# Side-chain changes in a minibinder against FliS

The target is the protein FliS from Planctomicrobium piriforme.

Target sequence: MIGLNLLRAKARDMHPHLAYRRSAQSAWTRIDMLLAIYNAAIESMDSGIDLLNRHDSQAYPSAQLRTSQLLLLLLDGIDPDSAEVSARIRDLCIFCFSQISTPSIENWTNAREVLATLRDGFEAIRAEGVRLEAEGVIPQLSMSASHTVLHA

Starting binder sequence: MKLSSKSLEFLEKAKKIFGKAKEGEENLPPEEKKIVKKLKEELILALLLFPPPEETAEEVVFN

Folding the sequences together gives this model.
Amino acid sequence: MIGLNLLRAKARDMHPHLAYRRSAQSAWTRIDMLLAIYNAAIESMDSGIDLLNRHDSQAYPSAQLRTSQLLLLLLDGIDPDSAEVSARIRDLCIFCFSQISTPSIENWTNAREVLATLRDGFEAIRAEGVRLEAEGVIPQLSMSASHTVLHA
Amino acid sequence: MKLSSKSLEFLEKAKKIFGKAKEGEENLPPEEKKIVKKLKEELILALLLFPPPEETAEEVVFN
């Protein structure tokens, strides 16, 4: 009764943020995606610290889980054998992961300070990262068929 | 649990240098500008090697 094209159109109408996220994702530079991950992790750490200050033991596990997922995403993007700096960043992210495994404001603050330091470093090279990607020195984030949507 | 001496040294250098640079990199002494340049070159190399899965990154960041 309902055609496949009609079903797809209804799904698209019900989830407009999905279409927006795909378009935004195809416009992402590598540096902006990396900064978005760092910023999301720091925001999640700030949320966890606030929950620990309020003694909200019911909400804390969700903040810990999200922070862990974001740290694992950063770790998944690192090849520690490719450069000395990559090994340093990997070790720092593992340290952050271990710190947020304890419901301790001090430990979570330590993790936050580490990530904020790394974020500040990547922010300082943002313009260079964007330029190098535009010049083809750094590969674009996605080489899929949709990666050229913004240019077309 | 414990950071290696190399990683602790890197972190302390990055904290000092990028903390100062936030107030204006052009205002740093020439010696510190040289350290900032070197650290930036290292971070550019790390960026080149950063290839997160496109689908997973979007799901985690925006959820």

All structures and binding outcomes here are computed predictions, not laboratory measurements.

## 1. Leu45→Thr

Changing Leu45→Thr in the binder's second helix left the ranking about the same. Leucine had rested against the target's Ala83, which the shorter threonine only grazed, so that contact appeared to contribute little. Leu45 stayed.

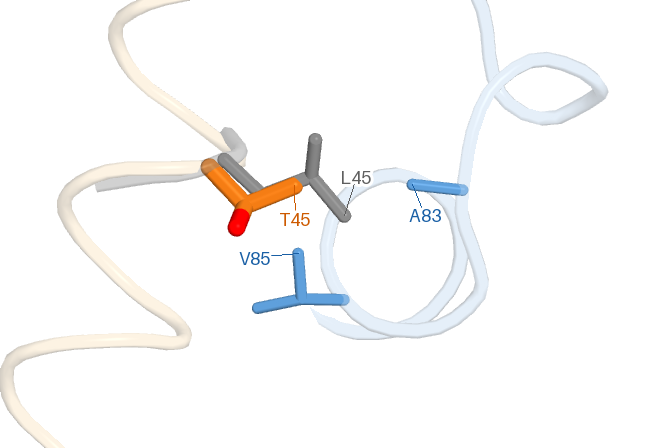
Leu45→Thr near Ala83 and Val85, with the old side chain gray, the new one orange and target residues blue. Dashes in these pictures mark polar contacts in a single prediction; the description keeps to bonds found in a majority of the models.

## 2. Lys40→Met

With Lys40→Met, also in the second helix, predicted binding was weaker. Lysine had lain across the target's Ala124 and Ile125, whereas methionine met only Ile125. The binder's Phe18 also left the target's Ala124 for Asp120. Poorer coverage of Ala124 may explain the loss, and lysine was kept.

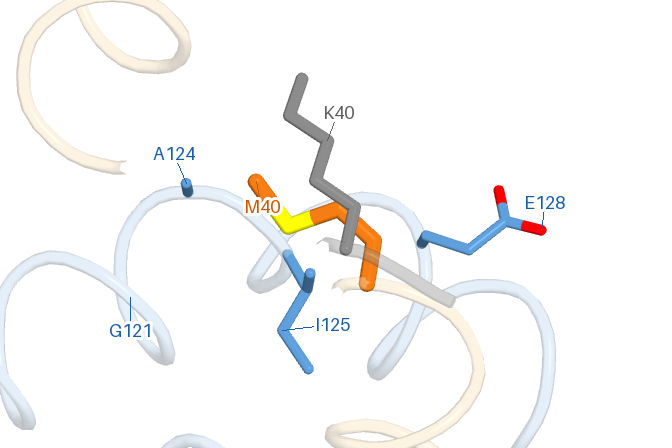
Lys40→Met with the target's Gly121, Ala124, Ile125 and Glu128.

## 3. Phe62→Leu

Phe62→Leu, in the third helix, made no appreciable difference to the ranking. The ring had leaned on the target's Trp28, while leucine found no lasting partner. Either that aromatic contact mattered little, or a new hydrogen bond from the binder's Ser4 to the target's Arg88 compensated. Phe62 remained.

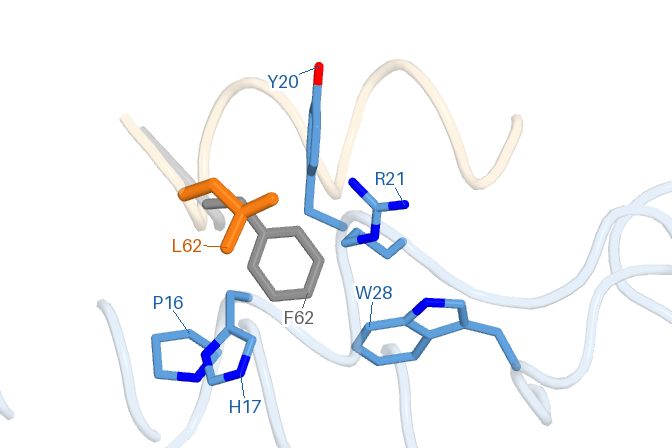
Phe62→Leu near the target's Tyr20, Arg21 and Trp28.

## 4. Phe50→Leu

The loop change Phe50→Leu ranked about level with the best design so far and was not adopted. Leucine preserved the backbone hydrogen bond to the target's Arg30 and the contacts with Leu34 and Gly77, and also reached Ile78. An aromatic ring seemed unnecessary here.

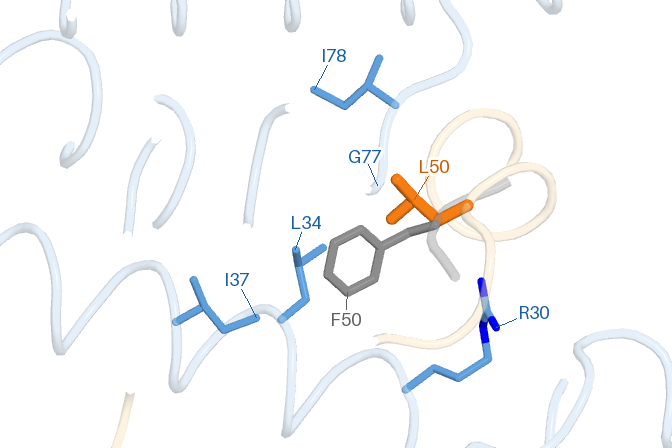
Phe50→Leu among the target's Arg30, Leu34, Gly77 and Ile78.

## 5. Glu42→Asp

Predicted binding was essentially unchanged by Glu42→Asp in the second helix. Both acids touched the target's Val85, suggesting that the shorter one had enough reach. The binder's Leu47 gained a backbone hydrogen bond to the target's Arg30 without evident benefit, and Glu42 stayed.

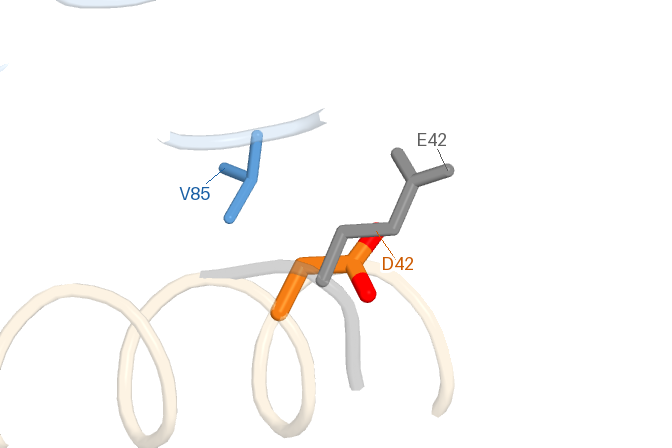
Glu42→Asp beside the target's Val85.

## 6. Phe10→Ile

Phe10→Ile, in the first helix, ranked far worse and was discarded. Phenylalanine had fitted against the target's Val85, Arg88 and Leu92. With isoleucine, the binder could not be placed reliably, so its contacts could not be read. A shorter, branched side chain probably could not replace the broad ring, despite being hydrophobic.

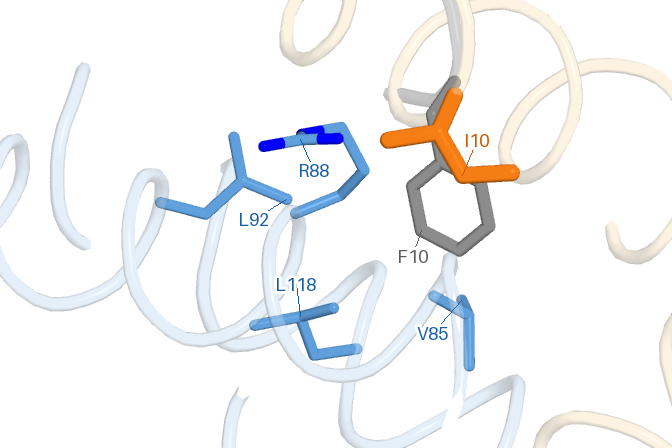
Phe10→Ile with the target's Val85, Arg88, Leu92 and Leu118.

## 7. Leu3→Asn

Near the binder's amino terminus, Leu3→Asn made predicted binding much weaker. Leucine had covered the target's Leu92 and Phe95, but the polar asparagine made no persistent contact. The binder's Ser7 came against the target's Leu92, apparently a poor substitute on this nonpolar patch. Leu3 was retained.

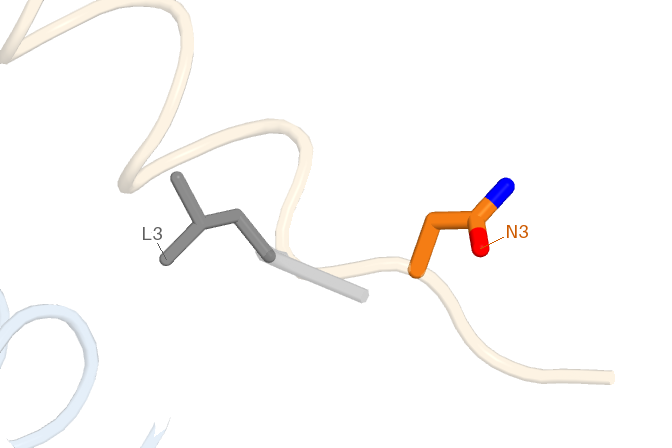
Leu3→Asn, with the old binder overlaid on the new pose and no target residue near enough to draw.

## 8. Leu11→Phe

The design ranked better with Leu11→Phe in the first helix. Phenylalanine kept leucine's contacts with the target's Leu92, Val114 and Thr117 and extended to Glu113. The larger ring probably filled this surface more completely, outweighing a lost contact between the binder's Lys15 and the target's Thr117. This became the best design so far.

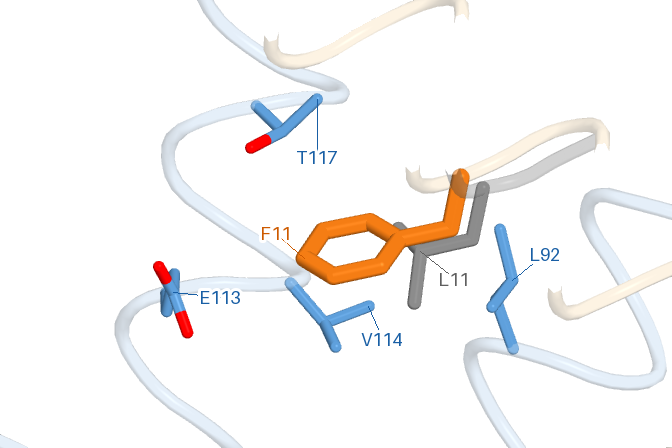
Leu11→Phe against the target's Leu92, Glu113, Val114 and Thr117.

## 9. Leu47→His

Introducing Leu47→His in the second helix gave far weaker predicted binding. Leucine had nestled against the target's Arg30, Ile31 and Ile138. Histidine instead met Leu34, Ile78 and Phe122, and hydrogen-bonded to Tyr38 and the backbone of Gly77.

The binder also moved, with its Phe18 leaving the target's Ala124 and its Ile44 leaving Ile125. The polar ring seemingly gained its hydrogen bonds at the expense of the wider fit. Leu47 stayed.

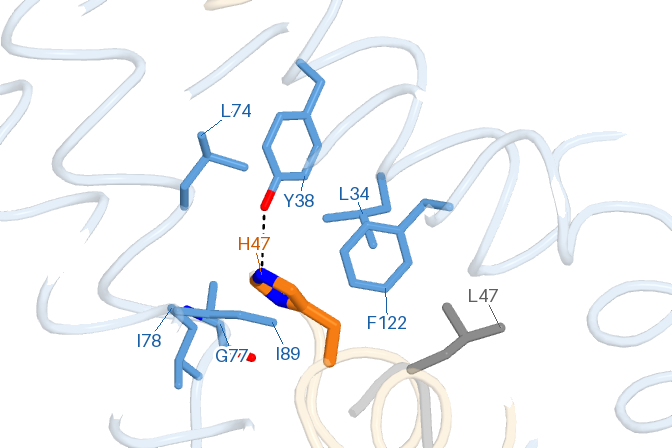
Leu47→His among the target's Leu34, Tyr38, Gly77, Ile78 and Phe122.

## 10. Glu54→Val

Glu54→Val, in the loop before the third helix, ranked much the same and was set aside. Glutamate had only brushed the target's Leu141, Ser142 and Ser144. Valine settled against Leu141, and the binder's Val61 reached the target's Ala40, but these added contacts brought no clear gain.

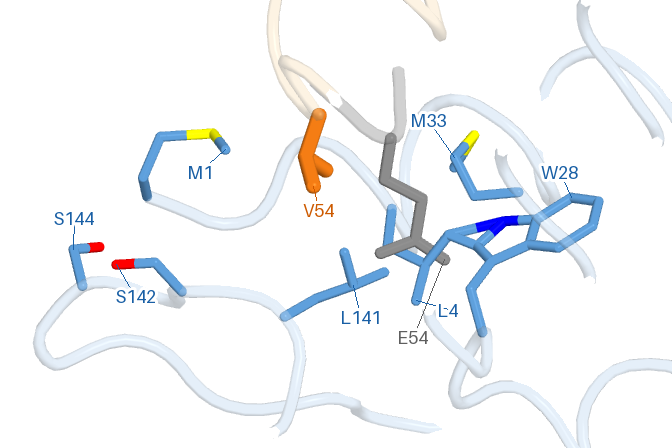
Glu54→Val near the target's Leu141, Ser142 and Ser144.

## 11. Pro52→Asp

Predicted binding became stronger with Pro52→Asp in the same loop. Proline had simply rested on the target's Leu141. Aspartate preserved that contact while forming a salt bridge with Arg30 and a hydrogen bond to Ser142. Its negative carboxylate likely suited this pairing of a positive charge and a hydrogen-bond donor. Asp52 joined Phe11 in the best design so far.

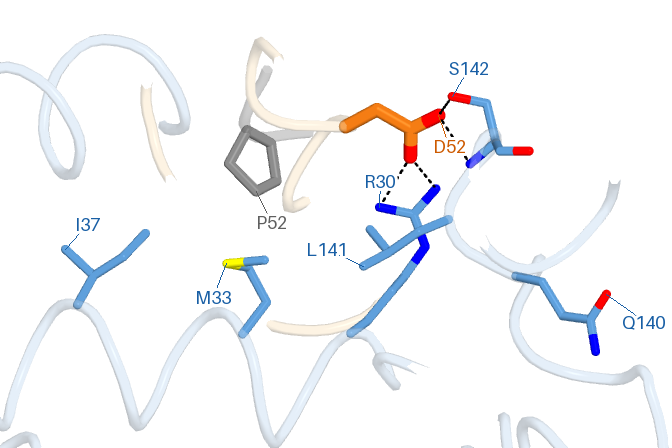
Pro52→Asp with the target's Arg30, Leu141 and Ser142.

## 12. Phe50→Gln

Phe50→Gln ranked better and was carried forward. Glutamine gave up the ring's contact with the target's Leu34 but kept Gly77 and the backbone hydrogen bond to Arg30. Its side chain also lay along Arg30 and hydrogen-bonded to it.

Nearby, the binder's Pro51 gained the target's Ile78 and Asp79, and its Pro53 gained Leu141. The amide may have helped seat the loop in a way the nonpolar leucine had not, although leucine was tried before Asp52 was present.

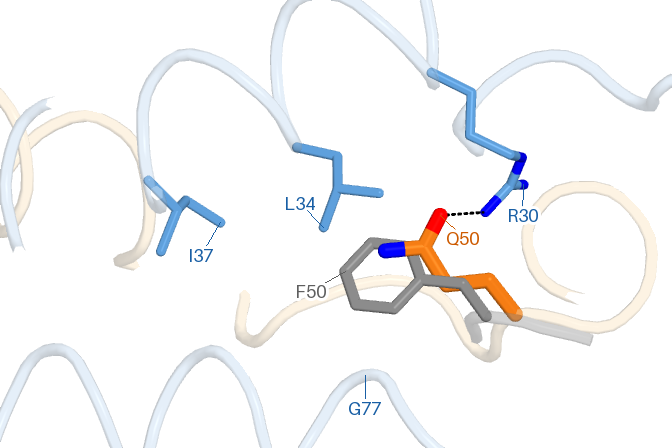
Phe50→Gln beside the target's Arg30, Leu34, Ile37 and Gly77.

## 13. Leu43→Phe

Enlarging a second-helix side chain through Leu43→Phe left predicted binding about where it was. The ring added the target's Leu118 and Ile125 to leucine's contacts with Gly121 and Phe122. However, the binder's Gln50 lost its side-chain hydrogen bond to the target's Arg30, so gains and losses may have cancelled. Leu43 remained.

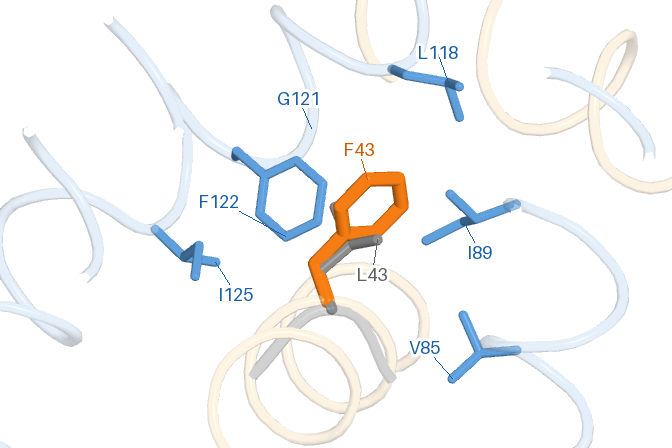
Leu43→Phe against the target's Leu118, Gly121, Phe122 and Ile125.

## 14. Phe10→Gln

Phe10→Gln ranked far below the best design so far. Glutamine lost the target's Val85 and Leu92 and only skimmed Arg88, which also lost contact with the binder's Lys6. A new salt bridge from the binder's Glu42 to that arginine did not make up the difference. Together with the isoleucine result, this pointed to a need for a large, flat hydrophobic group, and Phe10 stayed.

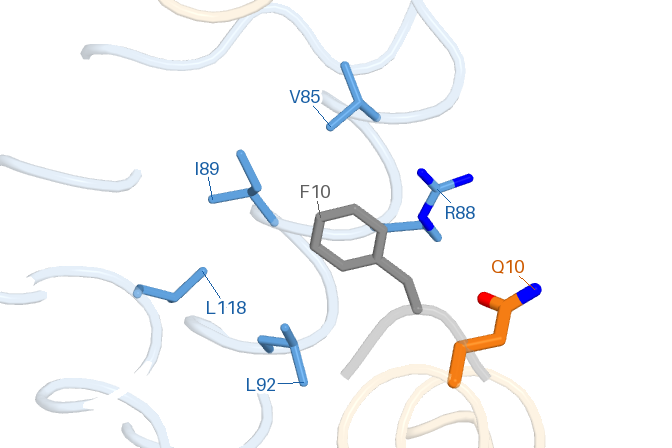
Phe10→Gln with the target's Val85, Arg88, Ile89 and Leu92.

## 15. Leu48→Asp

Leu48→Asp, in the second helix, weakened predicted binding and was dropped. Leucine had fitted among the target's Leu7, Lys10, Ala11 and Ile138, whereas aspartate made only glancing contact with Val137, Ile138 and Pro139. The binder repositioned, and its Gln50 and Pro51 lost some of their interactions. A short, charged group probably suited this largely nonpolar site poorly.

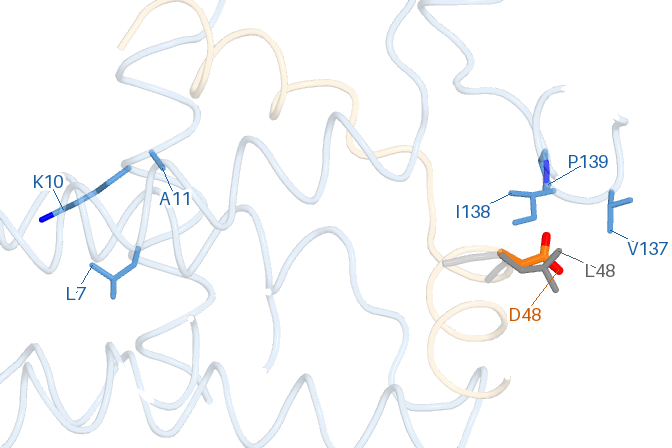
Leu48→Asp near the target's Leu7, Lys10, Ala11 and Ile138.

## 16. Glu54→Gln

The ranking hardly moved with Glu54→Gln. In the best design so far, glutamate made a backbone hydrogen bond to the target's Asp76, with the two negative charges close together. Glutamine kept the bond, removed the like-charge pairing and touched the target's Leu73. As with valine, side-chain identity seemed to matter little, and Glu54 was left in place.

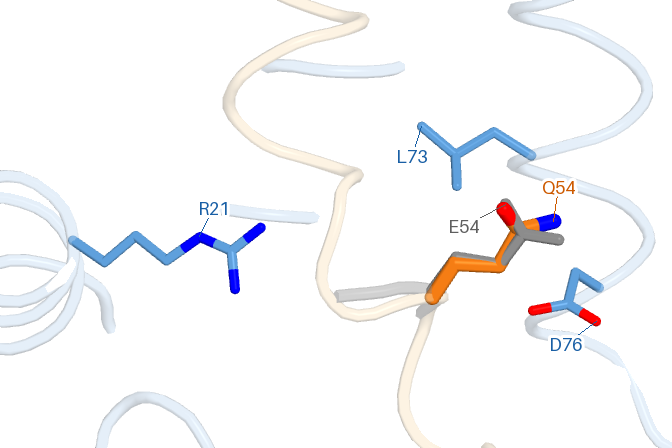
Glu54→Gln with the target's Arg21, Leu73 and Asp76.

## 17. Leu45→Ile

Leu45→Ile produced no clear change in predicted binding and was not taken up. Like threonine, isoleucine loosened leucine's contact with the target's Ala83. That both a polar and a nonpolar replacement were tolerated suggested a minor role for this position.

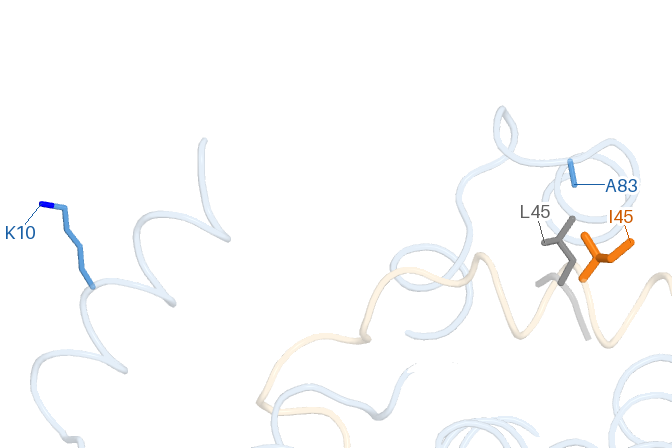
Leu45→Ile near the target's Lys10 and Ala83.

## 18. Leu49→Met

With Leu49→Met, at the end of the second helix, the design ranked about equally. Leucine had touched the target's Lys10 and Ser82, and the more flexible methionine kept only Ser82. The lysine contact appeared dispensable, and Leu49 stayed.

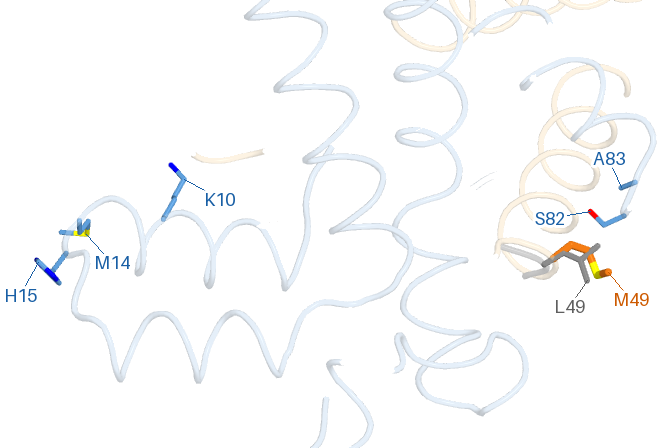
Leu49→Met beside the target's Lys10, Met14 and Ser82.

## 19. Asp52→Ser

Asp52→Ser ranked worse, so aspartate was retained. Serine lost the salt bridge to the target's Arg30 and the hydrogen bonds to Ser142, remaining only at the fringe of Leu141 and Ser142. The binder's Gln50 also lost its side-chain hold on that arginine. Since both proline and serine fared worse than aspartate, the carboxylate probably mattered more than polarity alone.

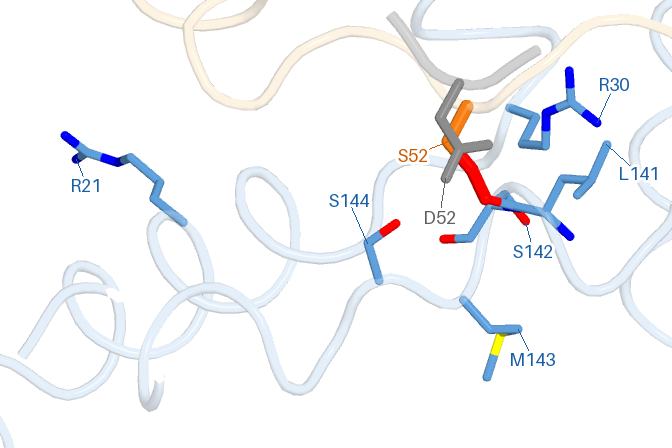
Asp52→Ser with the target's Arg30, Leu141 and Ser142.

## The resulting design

The best design overall combined Leu11→Phe, Pro52→Asp and Phe50→Gln. It ranked far better than the starting binder, and its interface was predicted with confidence.

Final binder sequence: MKLSSKSLEFFEKAKKIFGKAKEGEENLPPEEKKIVKKLKEELILALLLQPDPEETAEEVVFN

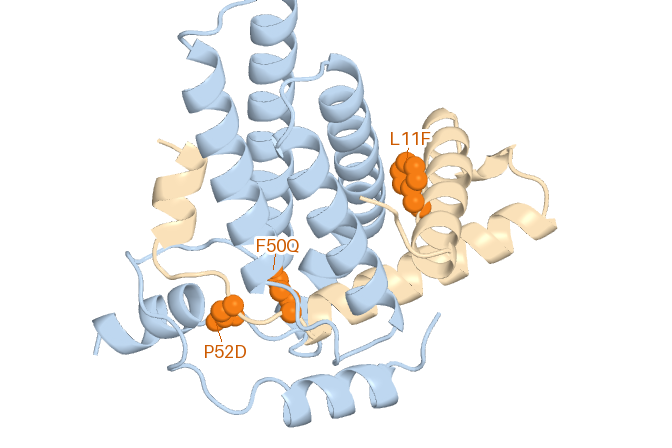
The final complex, with the target pale blue, the binder pale orange and the side chains that differ from the start as orange spheres.

## What FliS asks of a binder

The predictions favored hydrophobic coverage around the target's Leu92. This came from the binder's Leu3, which also met Phe95, and from rings at positions 10 and 11, extending toward the target's Val85 and Val114 respectively. In the second helix, they favored leucines at positions 47 and 48 against the target's Ile138, and Lys40 across its Ala124 and Ile125.

Around the target's Arg30, the preference was for specific polar partners: an amide at binder position 50, and a carboxylate at position 52 that also reached the target's Ser142. Binder positions 42, 43, 45, 49, 54 and 62 tolerated the replacements tried, without clear gain.

The predictions argued against losing the ring at position 10, putting polar or charged groups at positions 3, 47 and 48, using methionine at 40, or removing the acid at 52. New contacts were no guarantee of stronger predicted binding, especially when they came at the cost of the fit elsewhere.